Target, a DUF5133 domain-containing protein: MLGPDPKVVRQLLTRYATLRIAQAERHSPAAARELQDVSDTLCMMMGTPRVHDAIARGDALLARTRPATDRADGGSDLPLAV

Starting design, a 90-residue minibinder: SFEAAVAELKEIVEGRMGEPDFGRQVTQQTKAVFEELIQQKRLNKAIRDKMVPVIEAVRNGKSKEEVVSLGLALIRALEQYIAEERAAAN

Predicted starting complex, target first:
């Protein structure tokens, strides 16, 4: 589990934002539970007990290693091959 | 389209503060912009971090001036993103 997958991190950050927006508009126990689950996953993956720190680490990962899952060279040079 | 959704948000924030449903219009259009960003996989940190505060400010009954201020910060981030995309497509 060395090096979180940036695609997974992006999906989790997007889900986090979606749930935060839903909760900002209207409180929902189901959305709050799901938000907690996503927060816990982000914290585990980014190695910090605080979700705000996990989000910052996730953002830094995406900015630094986009797209890190393409560490096998060449992927970053052909983003729109298809 | 994403650009049209951003333009509509800007029109609301800059031009409709005096309307009785201003807060609702801001919230609905912010959500519309969010959905466009998700569909097109264009959500980034600068934009994401500014969307929740806009919606929260409306829900919490903050002043229209405060909602406008937060909305303009979001719009600036959206416009910067559009400009950067156009430059990259050059």
């Amino acid at each position: 589990m060395l090096g979180p997958d940036p695609k997974v991190v992006r999906q989790l950050l997007t889900r986090y934002a979606t749930l935060r927006i839903a909760q900002a508009e209207r409180h929902s126990p189901a959305a709050a539970r799901e938000l907690q689950d996503v927060s816990d996953t982000l914290c585990m993956m980014m190695g910090t007990p605080r979700v705000h720190d996990a989000i910052a680490r996730g953002d830094a990962l995406l900015a630094r290693t986009r797209p890190a899952t393409d560490r096998a060279d060449g992927g970053s040079d052909l983003p729109l091959a298809v | 389209s994403f650009e049209a959704a951003v333009a509509e948000l800007k029109e609301i924030v800059e031009g409709r503060m005096g309307e009785p449903d201003f807060g609702r219009q801001v919230t609905q259009q912010t959500k519309a912009v969010f959905e466009e960003l998700i569909q097109q996989k264009r959500l980034n940190k600068a934009i994401r971090d500014k969307m929740v505060p806009v919606i929260e400010a409306v829900r919490n009954g903050k002043s229209k001036e405060e909602v406008v201020s937060l909305g303009l910060a979001l719009i600036r981030a959206l416009e910067q993103y559009i400009a950067e995309e156009r430059a990259a497509a050059n």

The site is mostly helical. Target residues T14, A17, T18, I21 and A24 form an uncharged strip, with the charged R20, E25 and D59 around it. The binder covers it with helices 2 and 3, placing its F34, V52 and I55 around target I21.

All structures and binding outcomes here come from computation, with no experiment behind them. Each variant is compared with the parent sequence, the best design up to that point.

What happens with V52F, in binder helix 3?

Result: The variant ranks lower. The parent's V52 rests against target R20 and I21, while the phenylalanine version cannot be placed on the target with confidence. The ring may be too large for that space. Valine stays.

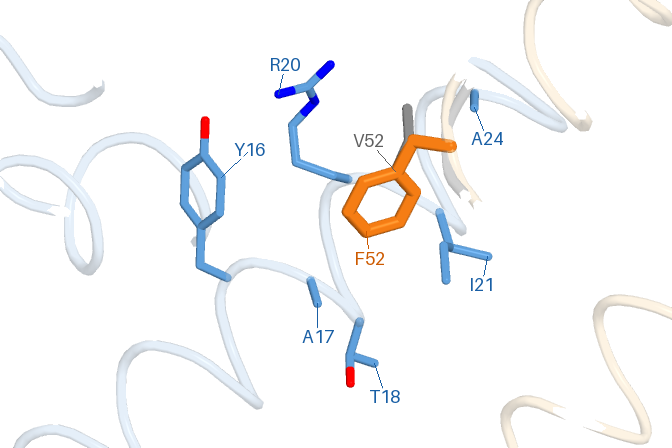
V52F laid onto the parent's pose, with the old side chain gray, the new one orange and target residues, including R20 and I21, blue. Here and below, any dashes link polar atoms that lie close in one sampled model; the text follows the consensus of the predictions, so the two can differ.

How does R59N, farther along binder helix 3, fare?

Result: It is predicted to bind worse. Binder R59 lies against target A24 and E25, and no reliable complex emerges with asparagine. A short, neutral side chain plausibly lacks the reach to engage this end of the site.

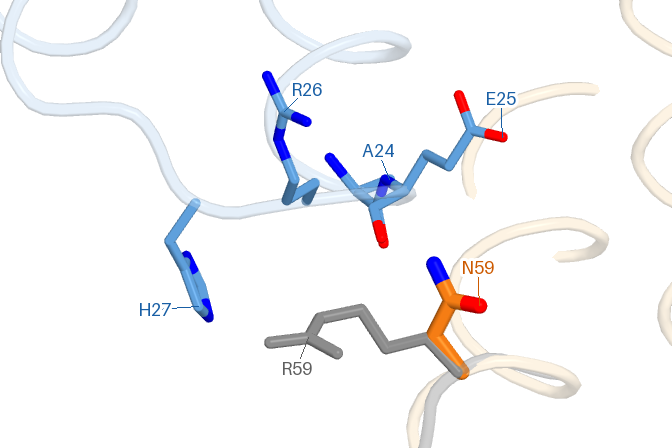
R59N laid onto the parent's pose, near target A24, E25 and H27.

What does K31R do in binder helix 2?

Result: This mutation is expected to reduce affinity. Binder K31 touches target E25 and forms a salt bridge with it. Arginine keeps the positive charge, yet the binding arrangement becomes uncertain, suggesting that the shape of the charged group matters too.

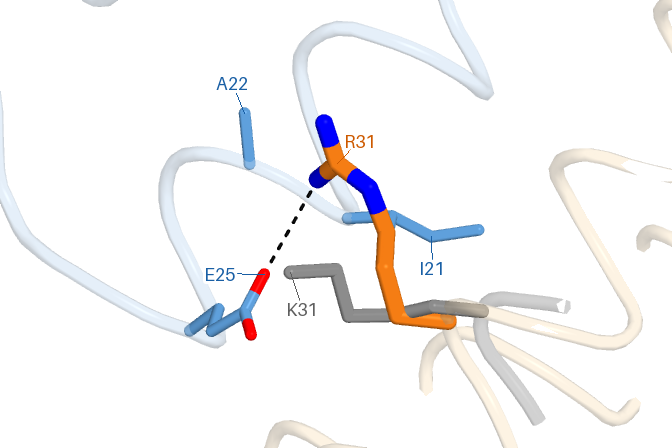
K31R beside target I21, A22 and E25.

What about Q28E and K31G together, both in binder helix 2?

Result: The pair ranks far lower, and the modelled complex is unreliable. Glycine removes the salt bridge to target E25 and tends to destabilize helices. Binder Q28, which only grazes E25, becomes an acid that could repel it. Either mutation could contribute, and neither is kept.

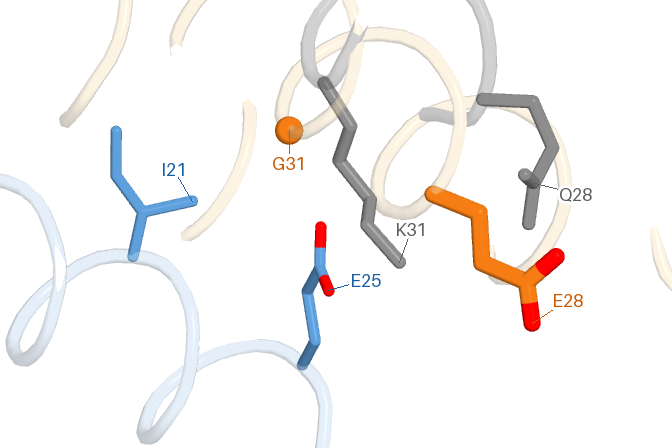
K31G and Q28E with target I21 and E25.

How does K45M, at the start of binder helix 3, compare?

Result: It ranks higher and becomes the parent sequence. The lysine lay against target D59, whereas methionine reaches target I55 and makes a backbone hydrogen bond to D59. Elsewhere, binder K41 meets target R10, and binder R48 settles against target Y16, close to the like-charged R20. Salt bridges from binder R48 to target D59 and from binder E56 to target R20 disappear. The new hydrophobic packing may outweigh those losses.

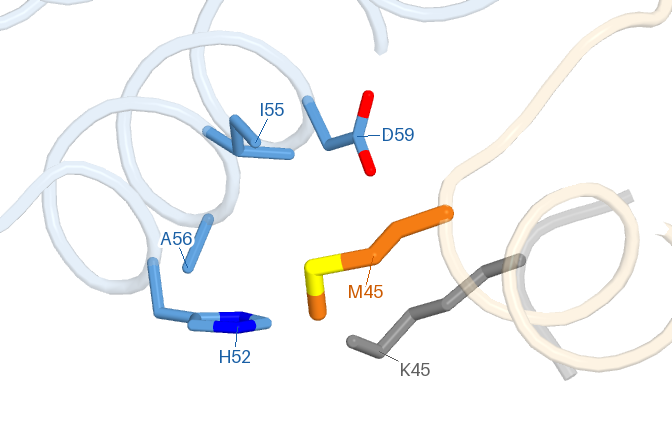
K45M near target I55, A56 and D59.

What is the effect of F34A, in binder helix 2?

Result: Predicted binding is worse. The phenylalanine ring spans target A17, T18 and I21, while alanine only brushes I21. Binder I55 also loses its contact with I21. This strip appears to need a large side chain to cover it, and F34 is retained.

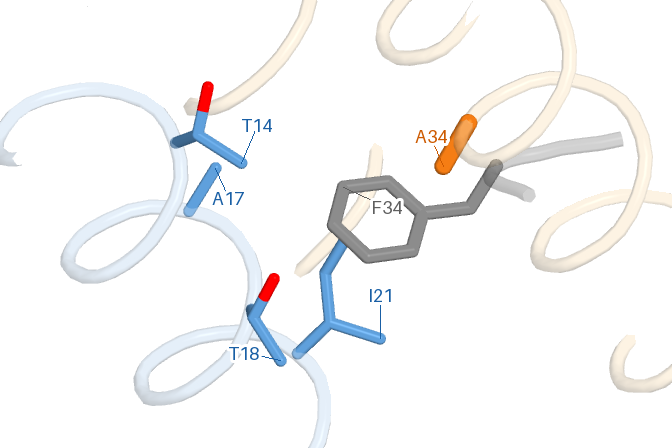
F34A opposite target A17, T18 and I21.

Where does R48F, in binder helix 3, land?

Result: It ranks about level with the parent sequence and is not adopted. Arginine touches target Y16, A17 and I55 but sits near the positive R20. Phenylalanine removes that charge pairing and contacts A17, R20 and I21. However, hydrogen bonds are lost from binder M45 to target D59 and from binder R59 to target A24 and H27, so gains and losses may cancel.

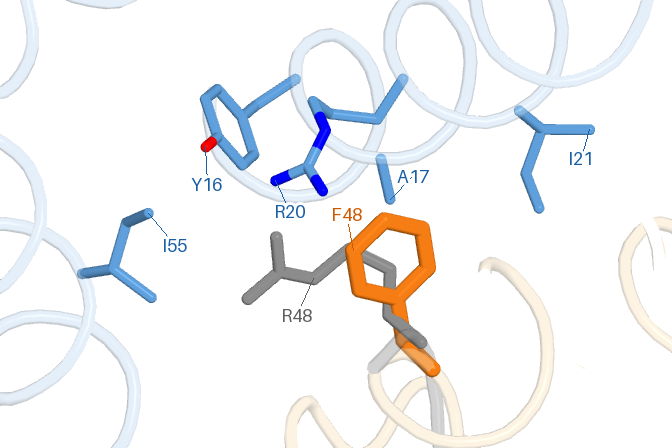
R48F among target Y16, A17, R20, I21 and I55.

What follows from R59Y, in binder helix 3?

Result: The mutation is expected to reduce affinity. In this parent, R59 hydrogen bonds to target H27 and the backbone of A24, and lies along E25 and H27. Tyrosine contacts and hydrogen bonds to E25 alone. Binder R48 regains its salt bridge to target D59 but leaves Y16. As with asparagine, the likely problem is losing arginine's long, flexible reach.

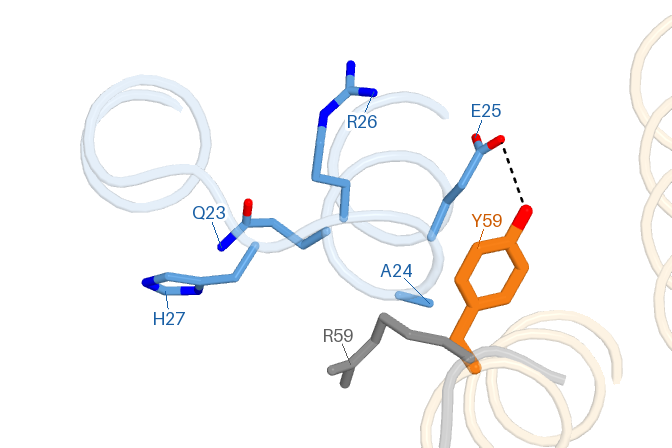
R59Y next to target A24, E25 and H27.

How do T27S in binder helix 2 and M45R in helix 3 do together?

Result: This variant ranks lower, with no dependable placement on the target. In the parent, T27 touches target E25 and M45 touches target I55. Returning a positive charge to position 45 may undo the benefit of methionine, though the effect of the smaller serine cannot be separated out.

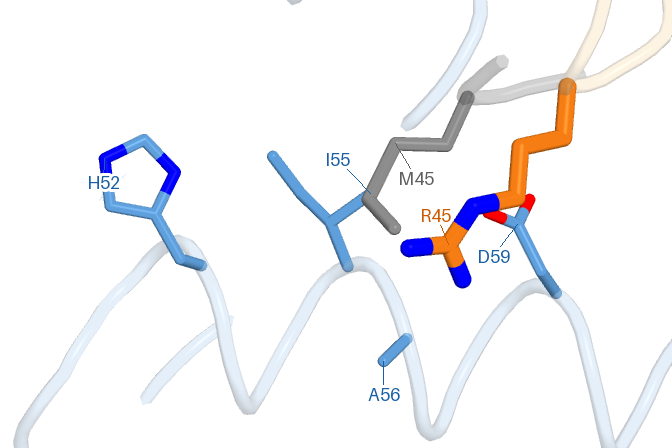
M45R near target I55 and D59.

What does I55L change in binder helix 3?

Result: The leucine variant is predicted to bind worse. Binder I55 fits against target I21, A24 and E25, and leucine keeps I21 and A24 but loses E25. Since both side chains are hydrophobic and equal in size, the position of the branch probably matters.

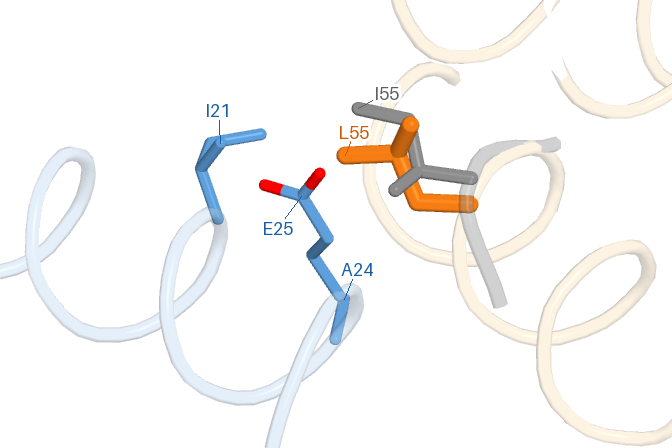
I55L facing target I21, A24 and E25.

What happens with R48V, in binder helix 3?

Result: It is expected to enhance affinity and joins the parent sequence. Valine keeps only the contact with target A17 and removes the positive charge beside R20. The binder shifts, bringing its L43 onto target L13 and T14 and its M45 onto Y16. Phenylalanine also removed the charge, without a gain, so valine's small size may be what allows the better fit.

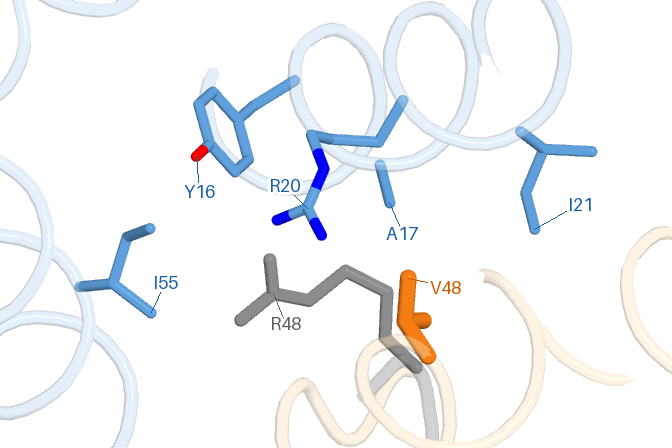
R48V with target Y16, A17, R20 and I55.

What comes of M17P in a binder loop, combined with V33I in helix 2?

Result: The ranking is essentially unchanged, so the parent sequence stays. Neither position makes a lasting contact with the target, before or after. Binder R59 trades a hydrogen bond to the backbone of target Q23 for one to the backbone of E25, apparently an even exchange.

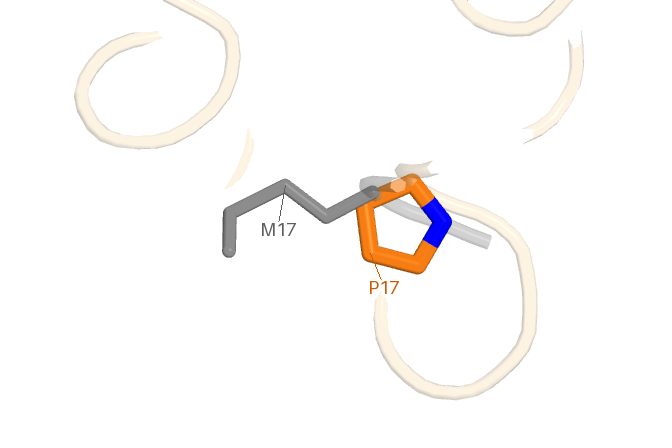
M17P, with no target residue close enough to be drawn.

How does K41P fare, in the loop between binder helices 2 and 3?

Result: The variant is predicted to bind better, and the mutation is carried forward. Position 41 makes a backbone hydrogen bond to target R10 with either residue. With proline, the backbones of binder I38 and Q40 also bond to R10, and binder L43 touches R10 instead of T14. Proline restricts backbone motion and may hold the loop so that its carbonyl oxygens face the arginine.

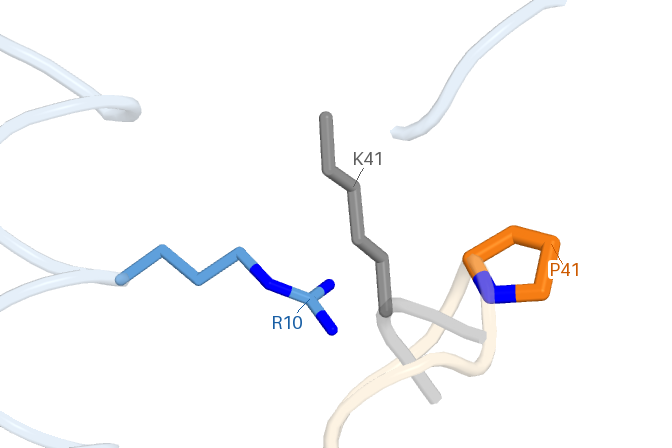
K41P and target R10, with the old binder laid onto the new pose.

What about M45W, at the start of binder helix 3?

Result: Tryptophan ranks lower. By now M45 nestles among target L13, Y16, A17, I55 and D59. Tryptophan retains Y16, A17 and I55 but gives up L13 and D59, including the backbone hydrogen bond, and binder L43 leaves target R10. A flexible hydrophobic chain seems to suit this pocket better than a broad, rigid ring.

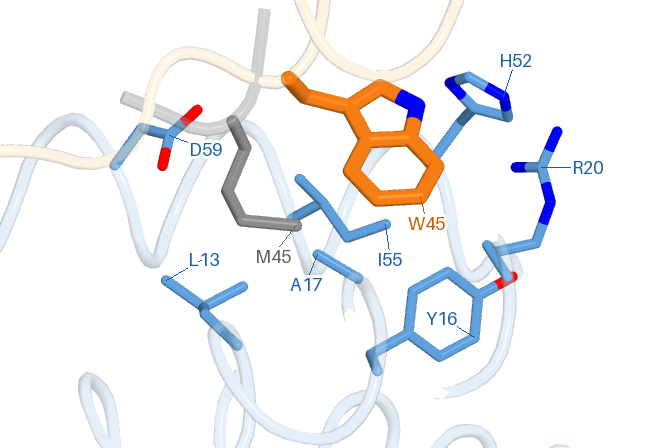
M45W among target L13, Y16, A17, I55 and D59.

What do L43H in the binder loop and V52Q in helix 3 do as a pair?

Result: Together they are expected to reduce affinity. Histidine keeps leucine's contact with target L13, exchanges R10 for L62 and hydrogen bonds to D59. Glutamine replaces valine's packing against target R20 with a hydrogen bond and touches A24. Binder I38 loses its backbone bond to R10. The new polar contacts may not repay the cost of shedding water, but neither mutation can be blamed alone.

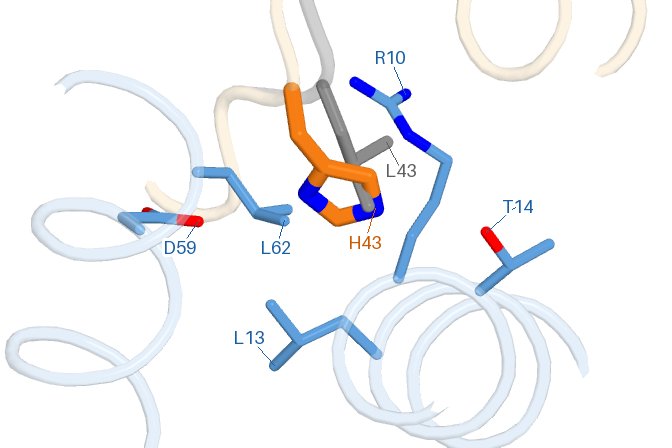
L43H near target R10, L13, D59 and L62.

How do N44D in the binder loop and D49G in helix 3 compare with the parent sequence?

Result: The pair ranks higher, and both mutations are kept. Binder N44 only skims target D59, and aspartate puts a like charge beside it. Glycine removes the salt bridge from binder D49 to target R20, and binder L43 loses touch with R10. These contacts do not explain the gain, and the share due to each mutation is unknown.

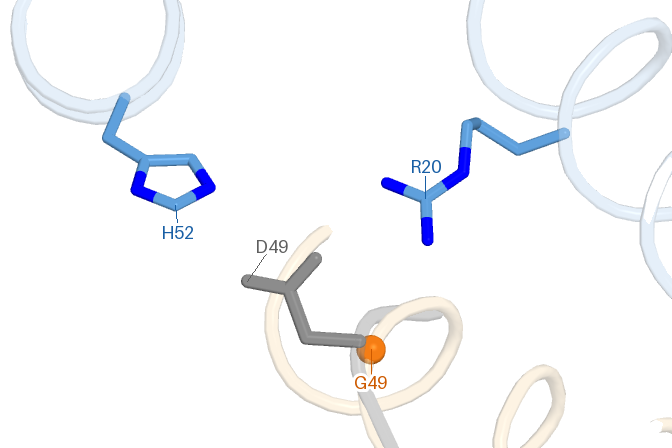
D49G with target R20 and H52.

What is the effect of F34Y in binder helix 2 with A46P in helix 3?

Result: Predicted binding is about the same, and the parent sequence stands. Tyrosine preserves the ring's contacts with target A17, T18 and I21, adding hydrogen bonds to the T18 side chain and the backbones of T14 and T18. Binder position 46 hardly reaches target D59 either way. The added bonds bring no net benefit in this pairing.

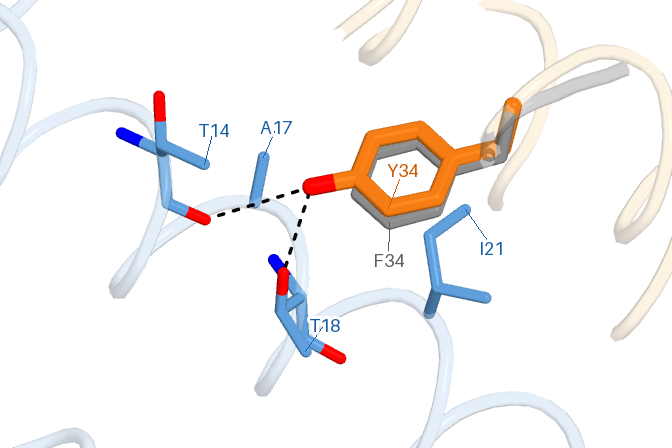
F34Y against target T14, A17, T18 and I21.

The best design overall carries K41P, N44D, M45 in place of K45, R48V and D49G. It ranks far higher than the starting design, and its interface is predicted with confidence.

Final sequence: SFEAAVAELKEIVEGRMGEPDFGRQVTQQTKAVFEELIQQPRLDMAIVGKMVPVIEAVRNGKSKEEVVSLGLALIRALEQYIAEERAAAN

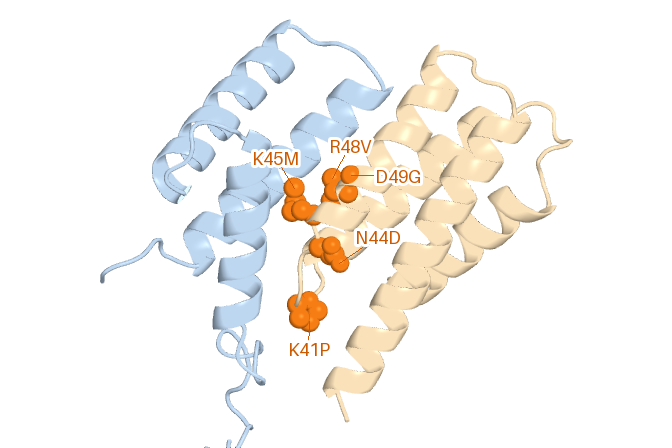
The final complex, with the target pale blue, the binder pale orange and side chains that differ from the start as orange spheres.

So what does this target want from a binder? The predictions favor a closely fitted hydrophobic center. That means an aromatic ring at binder position 34 over target A17, T18 and I21, compact valines at 48 and 52 against target A17 and R20, and isoleucine at 55 beside target I21, A24 and E25. At binder position 45, a flexible methionine suits the pocket lined by target L13, Y16, A17 and I55.

Around that center, they favor specific polar partners: binder K31 for target E25, binder R59 for the target backbone around A24, and a loop with proline at 41 that offers its backbone to target R10. Binder D44 and G49 are favored as a pair, for reasons the contacts leave open.

The changes to avoid, going by the predictions, are alanine at binder position 34, a positive charge or tryptophan at 45, a bulky ring at 52, and asparagine or tyrosine at 59. Even the conservative K31R and I55L rank lower. An extra hydrogen bond or salt bridge is no guarantee of better predicted binding here, where side-chain fit appears to count for more.